# Minibinder variants against a bacterial SnoaL-like domain-containing protein

Target, a bacterial SnoaL-like domain-containing protein: MLFVKEHAMTDSNRGPAQATDPIEIAKRVYEAYVSKDRASIEALIADDFHFTSPRDNRLDRSTYFARCWPNALSTDSFTFVHLVRDGERVFVTYDLRTKEGASFRNTEILTIRNDKLVEAEVFFGWMIPHEAPKRGSL

Starting binder: SLRDDARKMAGILRELIAAVEGGKDLKSGIEKLKELESEFKNDIVLKYEVTFVKAAVETVSEEPKVDPEIKEMLLGHLKSILEKVEKEA

In silico complex, binder last:
Amino acid sequence: MLFVKEHAMTDSNRGPAQATDPIEIAKRVYEAYVSKDRASIEALIADDFHFTSPRDNRLDRSTYFARCWPNALSTDSFTFVHLVRDGERVFVTYDLRTKEGASFRNTEILTIRNDKLVEAEVFFGWMIPHEAPKRGSL
Amino acid sequence: SLRDDARKMAGILRELIAAVEGGKDLKSGIEKLKELESEFKNDIVLKYEVTFVKAAVETVSEEPKVDPEIKEMLLGHLKSILEKVEKEA
Repeated sequence: MLFVKEHAMTDSNRGPAQATDPIEIAKRVYEAYVSKDRASIEALIADDFHFTSPRDNRLDRSTYFARCWPNALSTDSFTFVHLVRDGERVFVTYDLRTKEGASFRNTEILTIRNDKLVEAEVFFGWMIPHEAPKRGSL
Repeated sequence: SLRDDARKMAGILRELIAAVEGGKDLKSGIEKLKELESEFKNDIVLKYEVTFVKAAVETVSEEPKVDPEIKEMLLGHLKSILEKVEKEA
């Protein structure tokens, strides 16, 4: 008579050898910014990581942490508008709110391999609320 | 002009860096960032930069005792932005 039923452990209990959904990895990166959890984002970002934005061209991992990670100081929240996976890539559109109340819409393309972020490309959108350009500025 | 905005930003960043390093009041630099932020309409890249810098400096300014690690992170951030902005000024 079995007094302890050994659960055939769900695949989620197999630890880091199991592939994690790239969308889940992406969400954890943004959660680390909100919680200012440096250790968590270090664990999520690959050694060969590169970062590109309108202001930065293919920063390596150490330069990314020096230049970009401090934005966590002023990050209040992300509201996800789109999270779409295409193979190794996750396309994320979000509204970011700063602690001072400013809000921005961006899209980012995250490349995820072996459960780690290996590349991020940032595309700036616009302020929220959106003030369209004045006449003649297009 | 974008060059004029870059020169204003660089000047404000130098003031803030000196104040942080010297343990001095940040209110003057914060007010200048607020004024610069209000002037930007159509340069989203510089607008993002100014807004994030202002928010970070205000956060540190409001703490009576700042964790040395946070202070060093803020200084590194300001200096990195200054380097980029000076190339555009």

All structures and binding changes described here are computational predictions, not experimental observations.

## Helix 3 and its surroundings

K47L outperforms the starting binder in silico and becomes the baseline. Both side chains rest against target M127 from binder helix 3, so the benefit may come from taking a charge away from a nonpolar neighbor. Elsewhere, binder I44 gains contact with target F104, while binder H77 loses a hydrogen bond to target N71.

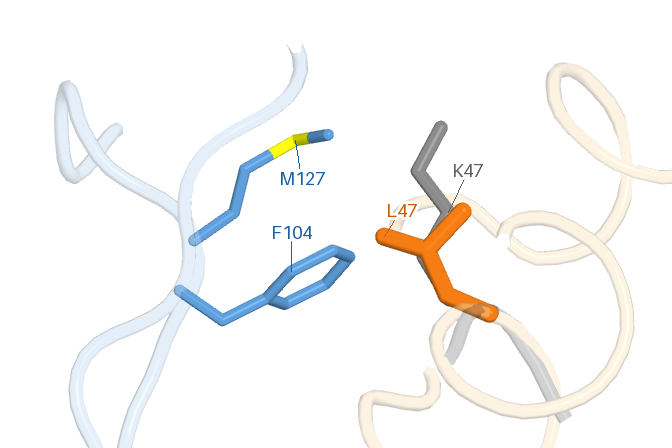
K47L beside target F104 and M127, with the old side chain in gray, the new one in orange and target residues in blue. Throughout, dashed lines are the polar contacts of just the one model drawn; only those that persist from model to model count as bonds in the text.

With A55K, predicted binding is weaker, and the baseline keeps alanine. The small helix 3 residue fits against target S74 and E100. Lysine still meets S74 and hydrogen-bonds to the backbone of target K99, but both it and binder E58 lose contact with target E100. The longer chain may fit this spot poorly despite its new bond.

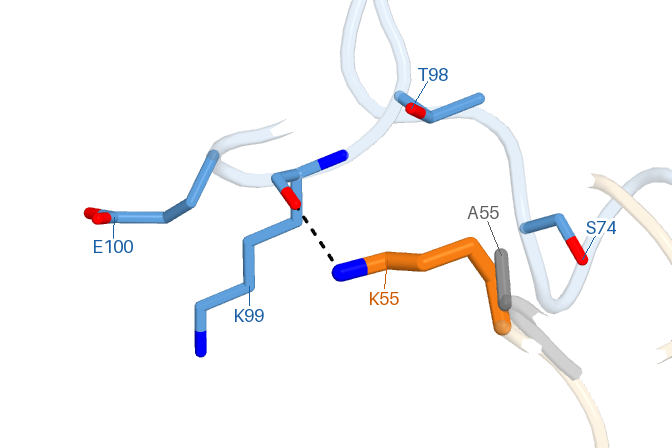
A55K with target S74, T98, K99 and E100.

E37Y/K54N is strongly disfavored by the calculation and is dropped. Neither binder E37 in helix 2 nor K54 in helix 3 has a steady target contact in the baseline, and the variant cannot be placed reliably on the target. The contacts therefore do not explain the result or single out either change.

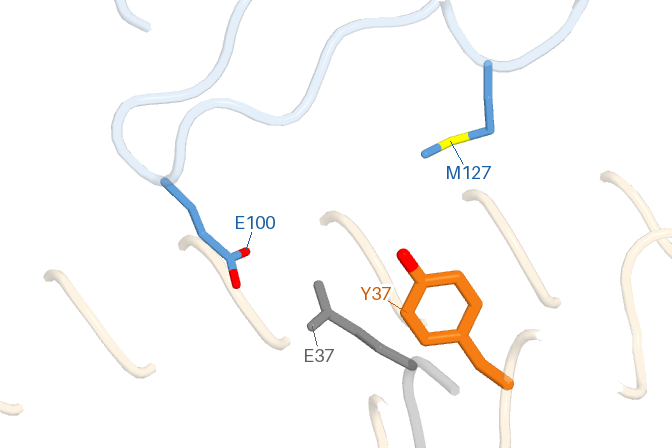
E37Y, shown with target E100 and M127.

A56V makes predicted binding much stronger and is carried forward. Alanine at this helix 3 position lies against target L73 and makes a backbone hydrogen bond to target S74, whereas valine only grazes target P70, N71, L73 and S74. Further along the helix, binder Y48 gains contact with target N106 and hydrogen bonds to the backbones of target R105 and G125. Valine's own light contacts hardly explain so large a gain, but its branched side chain may adjust how the helix sits.

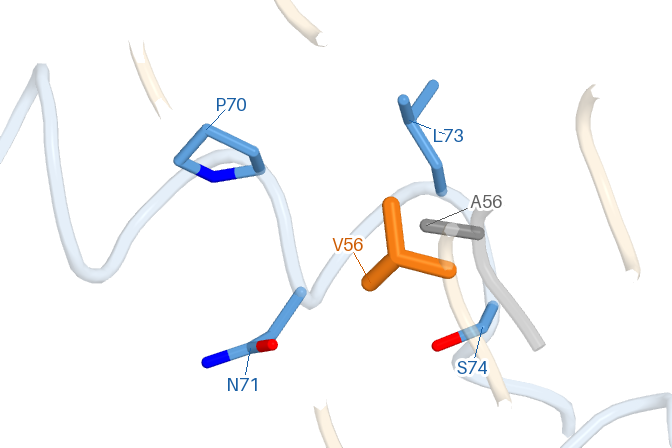
A56V among target P70, N71, L73 and S74.

F52L/V85R performs about like the baseline in silico and is not kept. In helix 3, leucine retains phenylalanine's contact with target F104 but no longer reaches target L96. In helix 4, valine brushes target R55, while arginine finds no steady partner. The aromatic ring at binder position 52 seems dispensable, although the two changes could offset each other.

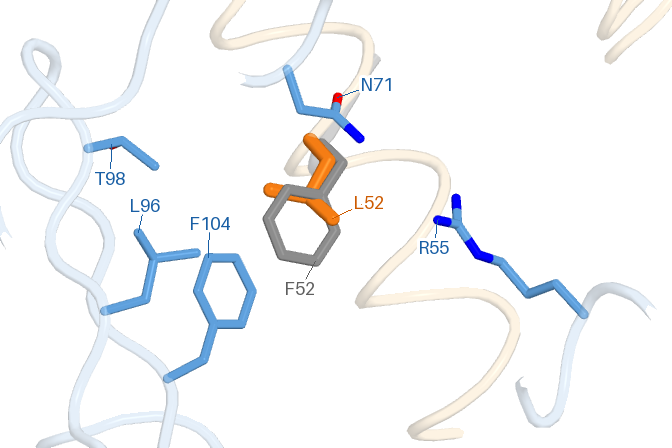
F52L with target N71, L96, T98 and F104.

V60W underperforms by a wide margin in silico, so valine stays. This helix 3 residue lightly touches target L73, whereas tryptophan skims target E100 in a shifted pose. Binder F52 loses target L96 and F104, and binder A55 loses target T98. The bulky ring probably displaces the helix from its nonpolar contacts while adding little of its own.

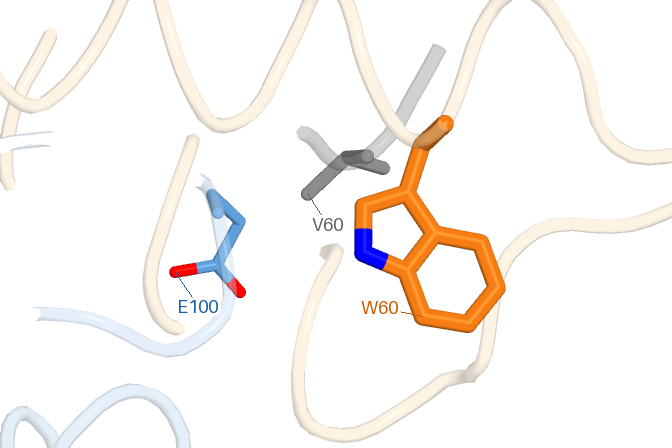
V60W and target E100, with the old binder laid onto the new pose.

## The target's R55 region and the L96/F104 patch

K84Y is predicted to be very harmful and is set aside. From helix 4, lysine runs alongside target R55 and R67 and hydrogen-bonds to the R55 backbone, despite the nearby positive charge. Tyrosine keeps only a faint contact with R55, and binder Y48 loses its hydrogen bonds to target N106 and the R105 backbone. A rigid ring appears to be a poor substitute for a flexible, charged chain here.

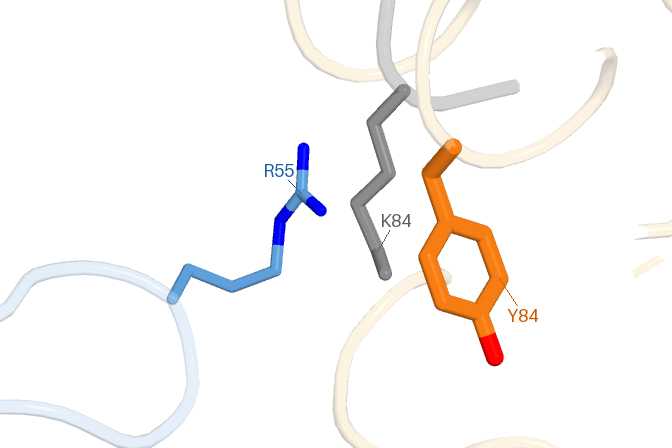
K84Y and target R55, with the old binder superimposed on the new pose.

K84R leaves predicted binding about the same, and lysine remains in the baseline. Arginine keeps contact with target R55 and forms a salt bridge with target D56, though it sits near the like charges of target R55 and R67. Either long, basic side chain seems to suit this mixed-charge site.

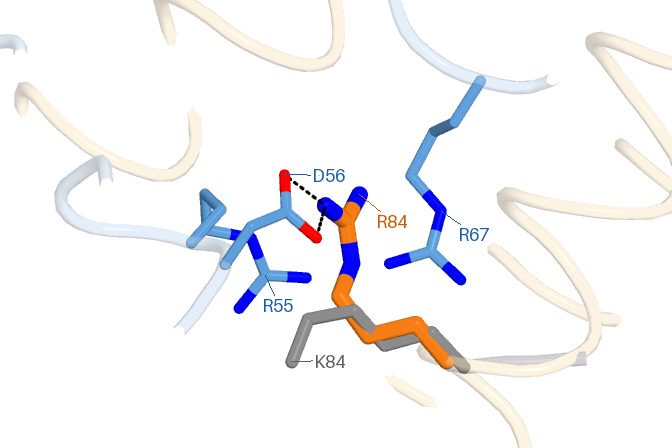
K84R with target R55, D56 and R67.

The calculation favors D5Y/F52M, and both changes join the baseline. In helix 1, aspartate has no steady target contact, while tyrosine just reaches target R55. At binder position 52, phenylalanine meets target L96 and F104, while methionine meets target N71, L96 and T98.

Binder I44 also gains target F104 and W126, and binder L46 gains target R55, although binder Y48 loses its hydrogen bonds to target R105 and N106. Flexible methionine may follow this partly polar surface better than a ring, but neither change is tested alone, so the credit belongs to the pair.

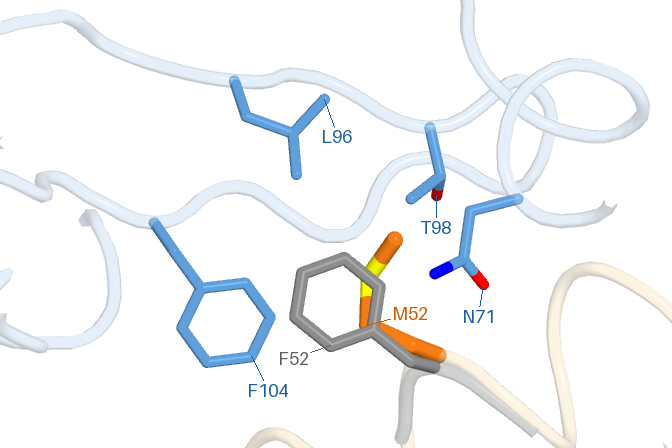
F52M with target N71, L96, T98 and F104.

Predicted binding is much weaker for E58A/K84L, which is discarded. In helix 3, alanine still touches target E100 and removes a pairing of like charges. Leucine at binder position 84 keeps contact with target R67 but loses target R55 and the salt bridge to target D56. Given K84Y and K84R, losing the basic side chain is the likelier cause, though this variant does not isolate it.

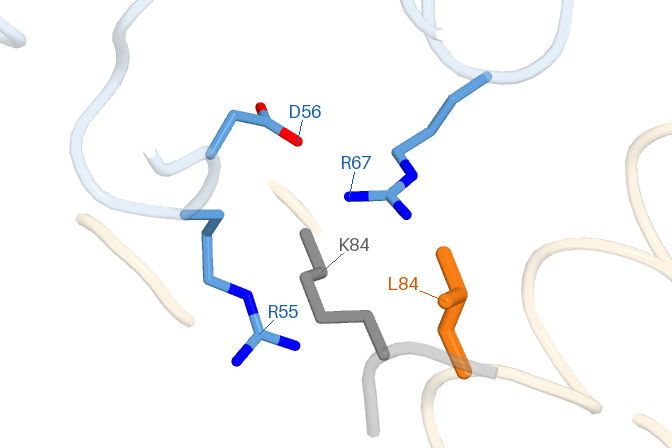
K84L with target R55, D56 and R67.

V85E is predicted to be harmless but brings no gain and is not adopted. Glutamate turns valine's glancing contact with target R55 into a salt bridge. Meanwhile, binder E88 loses its own salt bridge to that arginine, so helix 4 may simply be exchanging one ion pair for another.

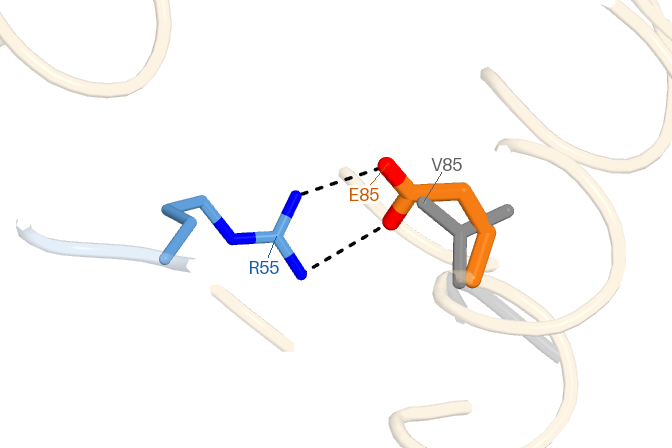
V85E beside target R55.

## Helix 3 between target M127 and E100

V45I/E62H is level with the baseline in silico, and neither change is retained. Isoleucine meets the same target residues as valine: P54, R55 and F124. Histidine replaces a negative charge near target E100 with a hydrogen bond to it. That looks chemically attractive, yet the pair yields no net predicted benefit.

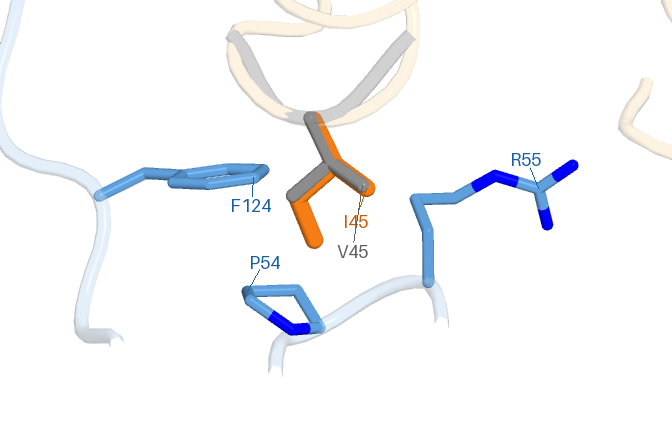
V45I with target P54, R55 and F124.

The calculation is essentially indifferent to E62A, so glutamate stays. Alanine removes the like charge near target E100 and makes no steady contact of its own. Any repulsion from binder E62 is probably mild, perhaps because water screens it.

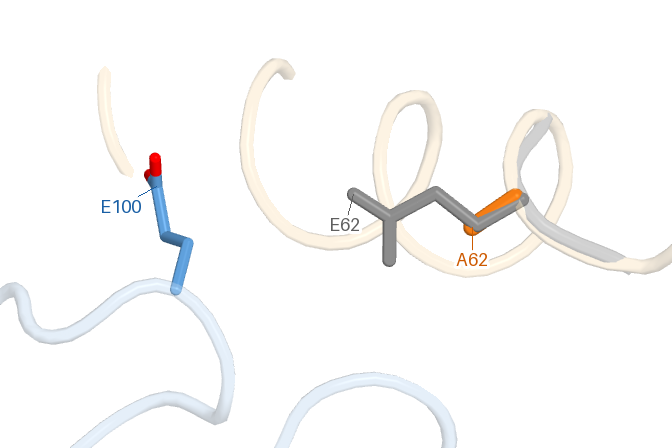
E62A, shown with target E100.

With L47S, predicted binding is about unchanged, and the baseline keeps leucine. Serine gives up the contact with target M127, while binder Y48 regains a hydrogen bond to target N106. The earlier gain from K47L may thus owe more to removing lysine than to adding leucine, or the restored bond may compensate.

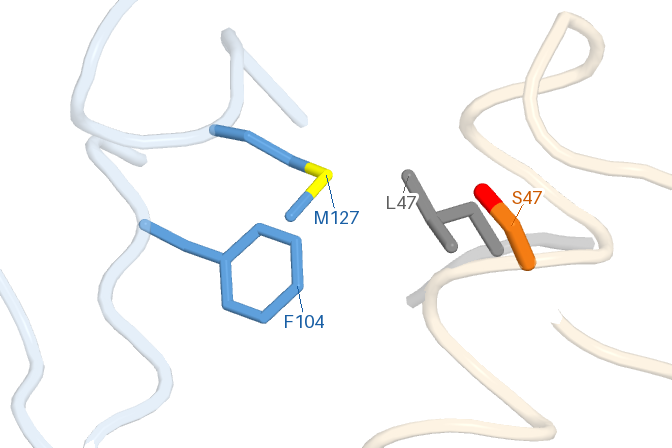
L47S with target F104 and M127.

I44E/E62D is neither favored nor disfavored by the calculation and is not carried forward. Glutamate at binder position 44 keeps isoleucine's contact with target W126 but loses target F104. Aspartate at binder position 62 leaves a negative charge near target E100, as before. Both positions appear tolerant, at least in this combination.

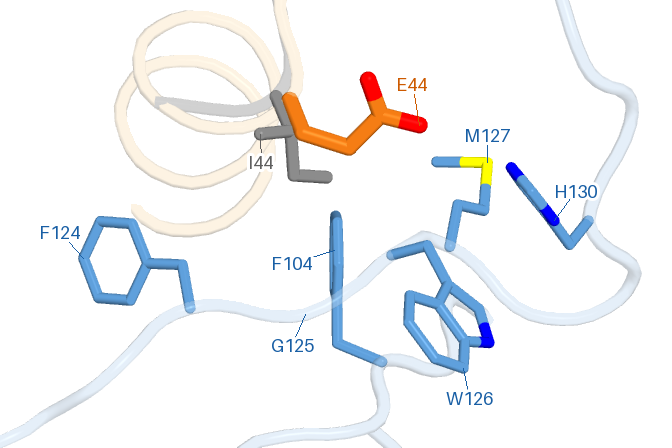
I44E with target F104, F124, W126 and M127.

E58M is predicted to be neutral, leaving the baseline as it is. Methionine lies against target E100 as glutamate does, but without the like charge. As at binder position 62, relieving that apparent repulsion achieves little.

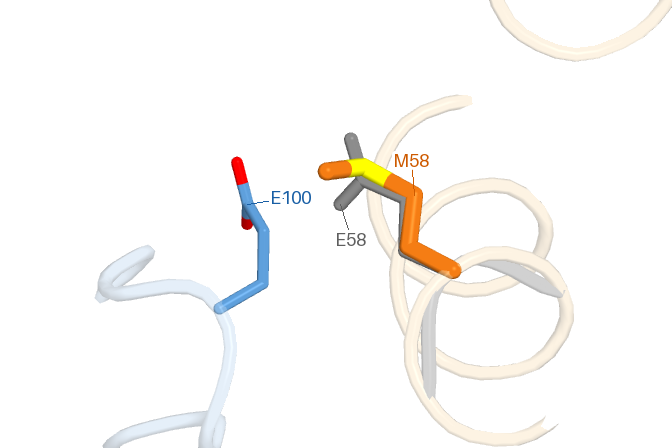
E58M beside target E100.

## The interface as a whole

The best design carries D5Y/K47L/F52M/A56V and far outperforms the starting binder in silico, with a confidently predicted interface.

Final binder: SLRDYARKMAGILRELIAAVEGGKDLKSGIEKLKELESEFKNDIVLLYEVTMVKAVVETVSEEPKVDPEIKEMLLGHLKSILEKVEKEA

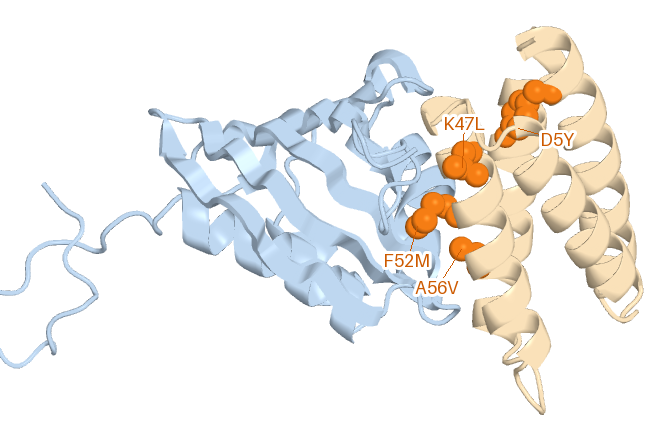
The final complex, with the target in pale blue, the binder in pale orange and side chains that differ from the start as orange spheres.

The predictions favor a binder whose helix 3 presents a largely nonpolar face to target L96, F104 and F124, through binder V45, Y48, T51 and M52. Alanine is preferred to lysine at binder position 55, and valine to alanine at 56, the only single change with a large predicted gain. Position 47 does well with an uncharged residue, and methionine at 52 is favored in combination with tyrosine at 5.

On helix 4, binder I70, M73 and H77 cover the target surface around P70 and L73. Binder E49 and E88 form salt bridges with target R55, though none of these residues is varied here. At binder position 84, the predictions favor lysine or arginine, both long enough to pair with target D56.

The calculations argue against tryptophan at binder position 60, tyrosine and probably leucine at 84, and the E37Y/K54N pair. They offer little reward for another acid beside target R55 or for removing negative charges near target E100. A new hydrogen bond or salt bridge is best judged together with the contacts that the rest of the binder keeps or loses.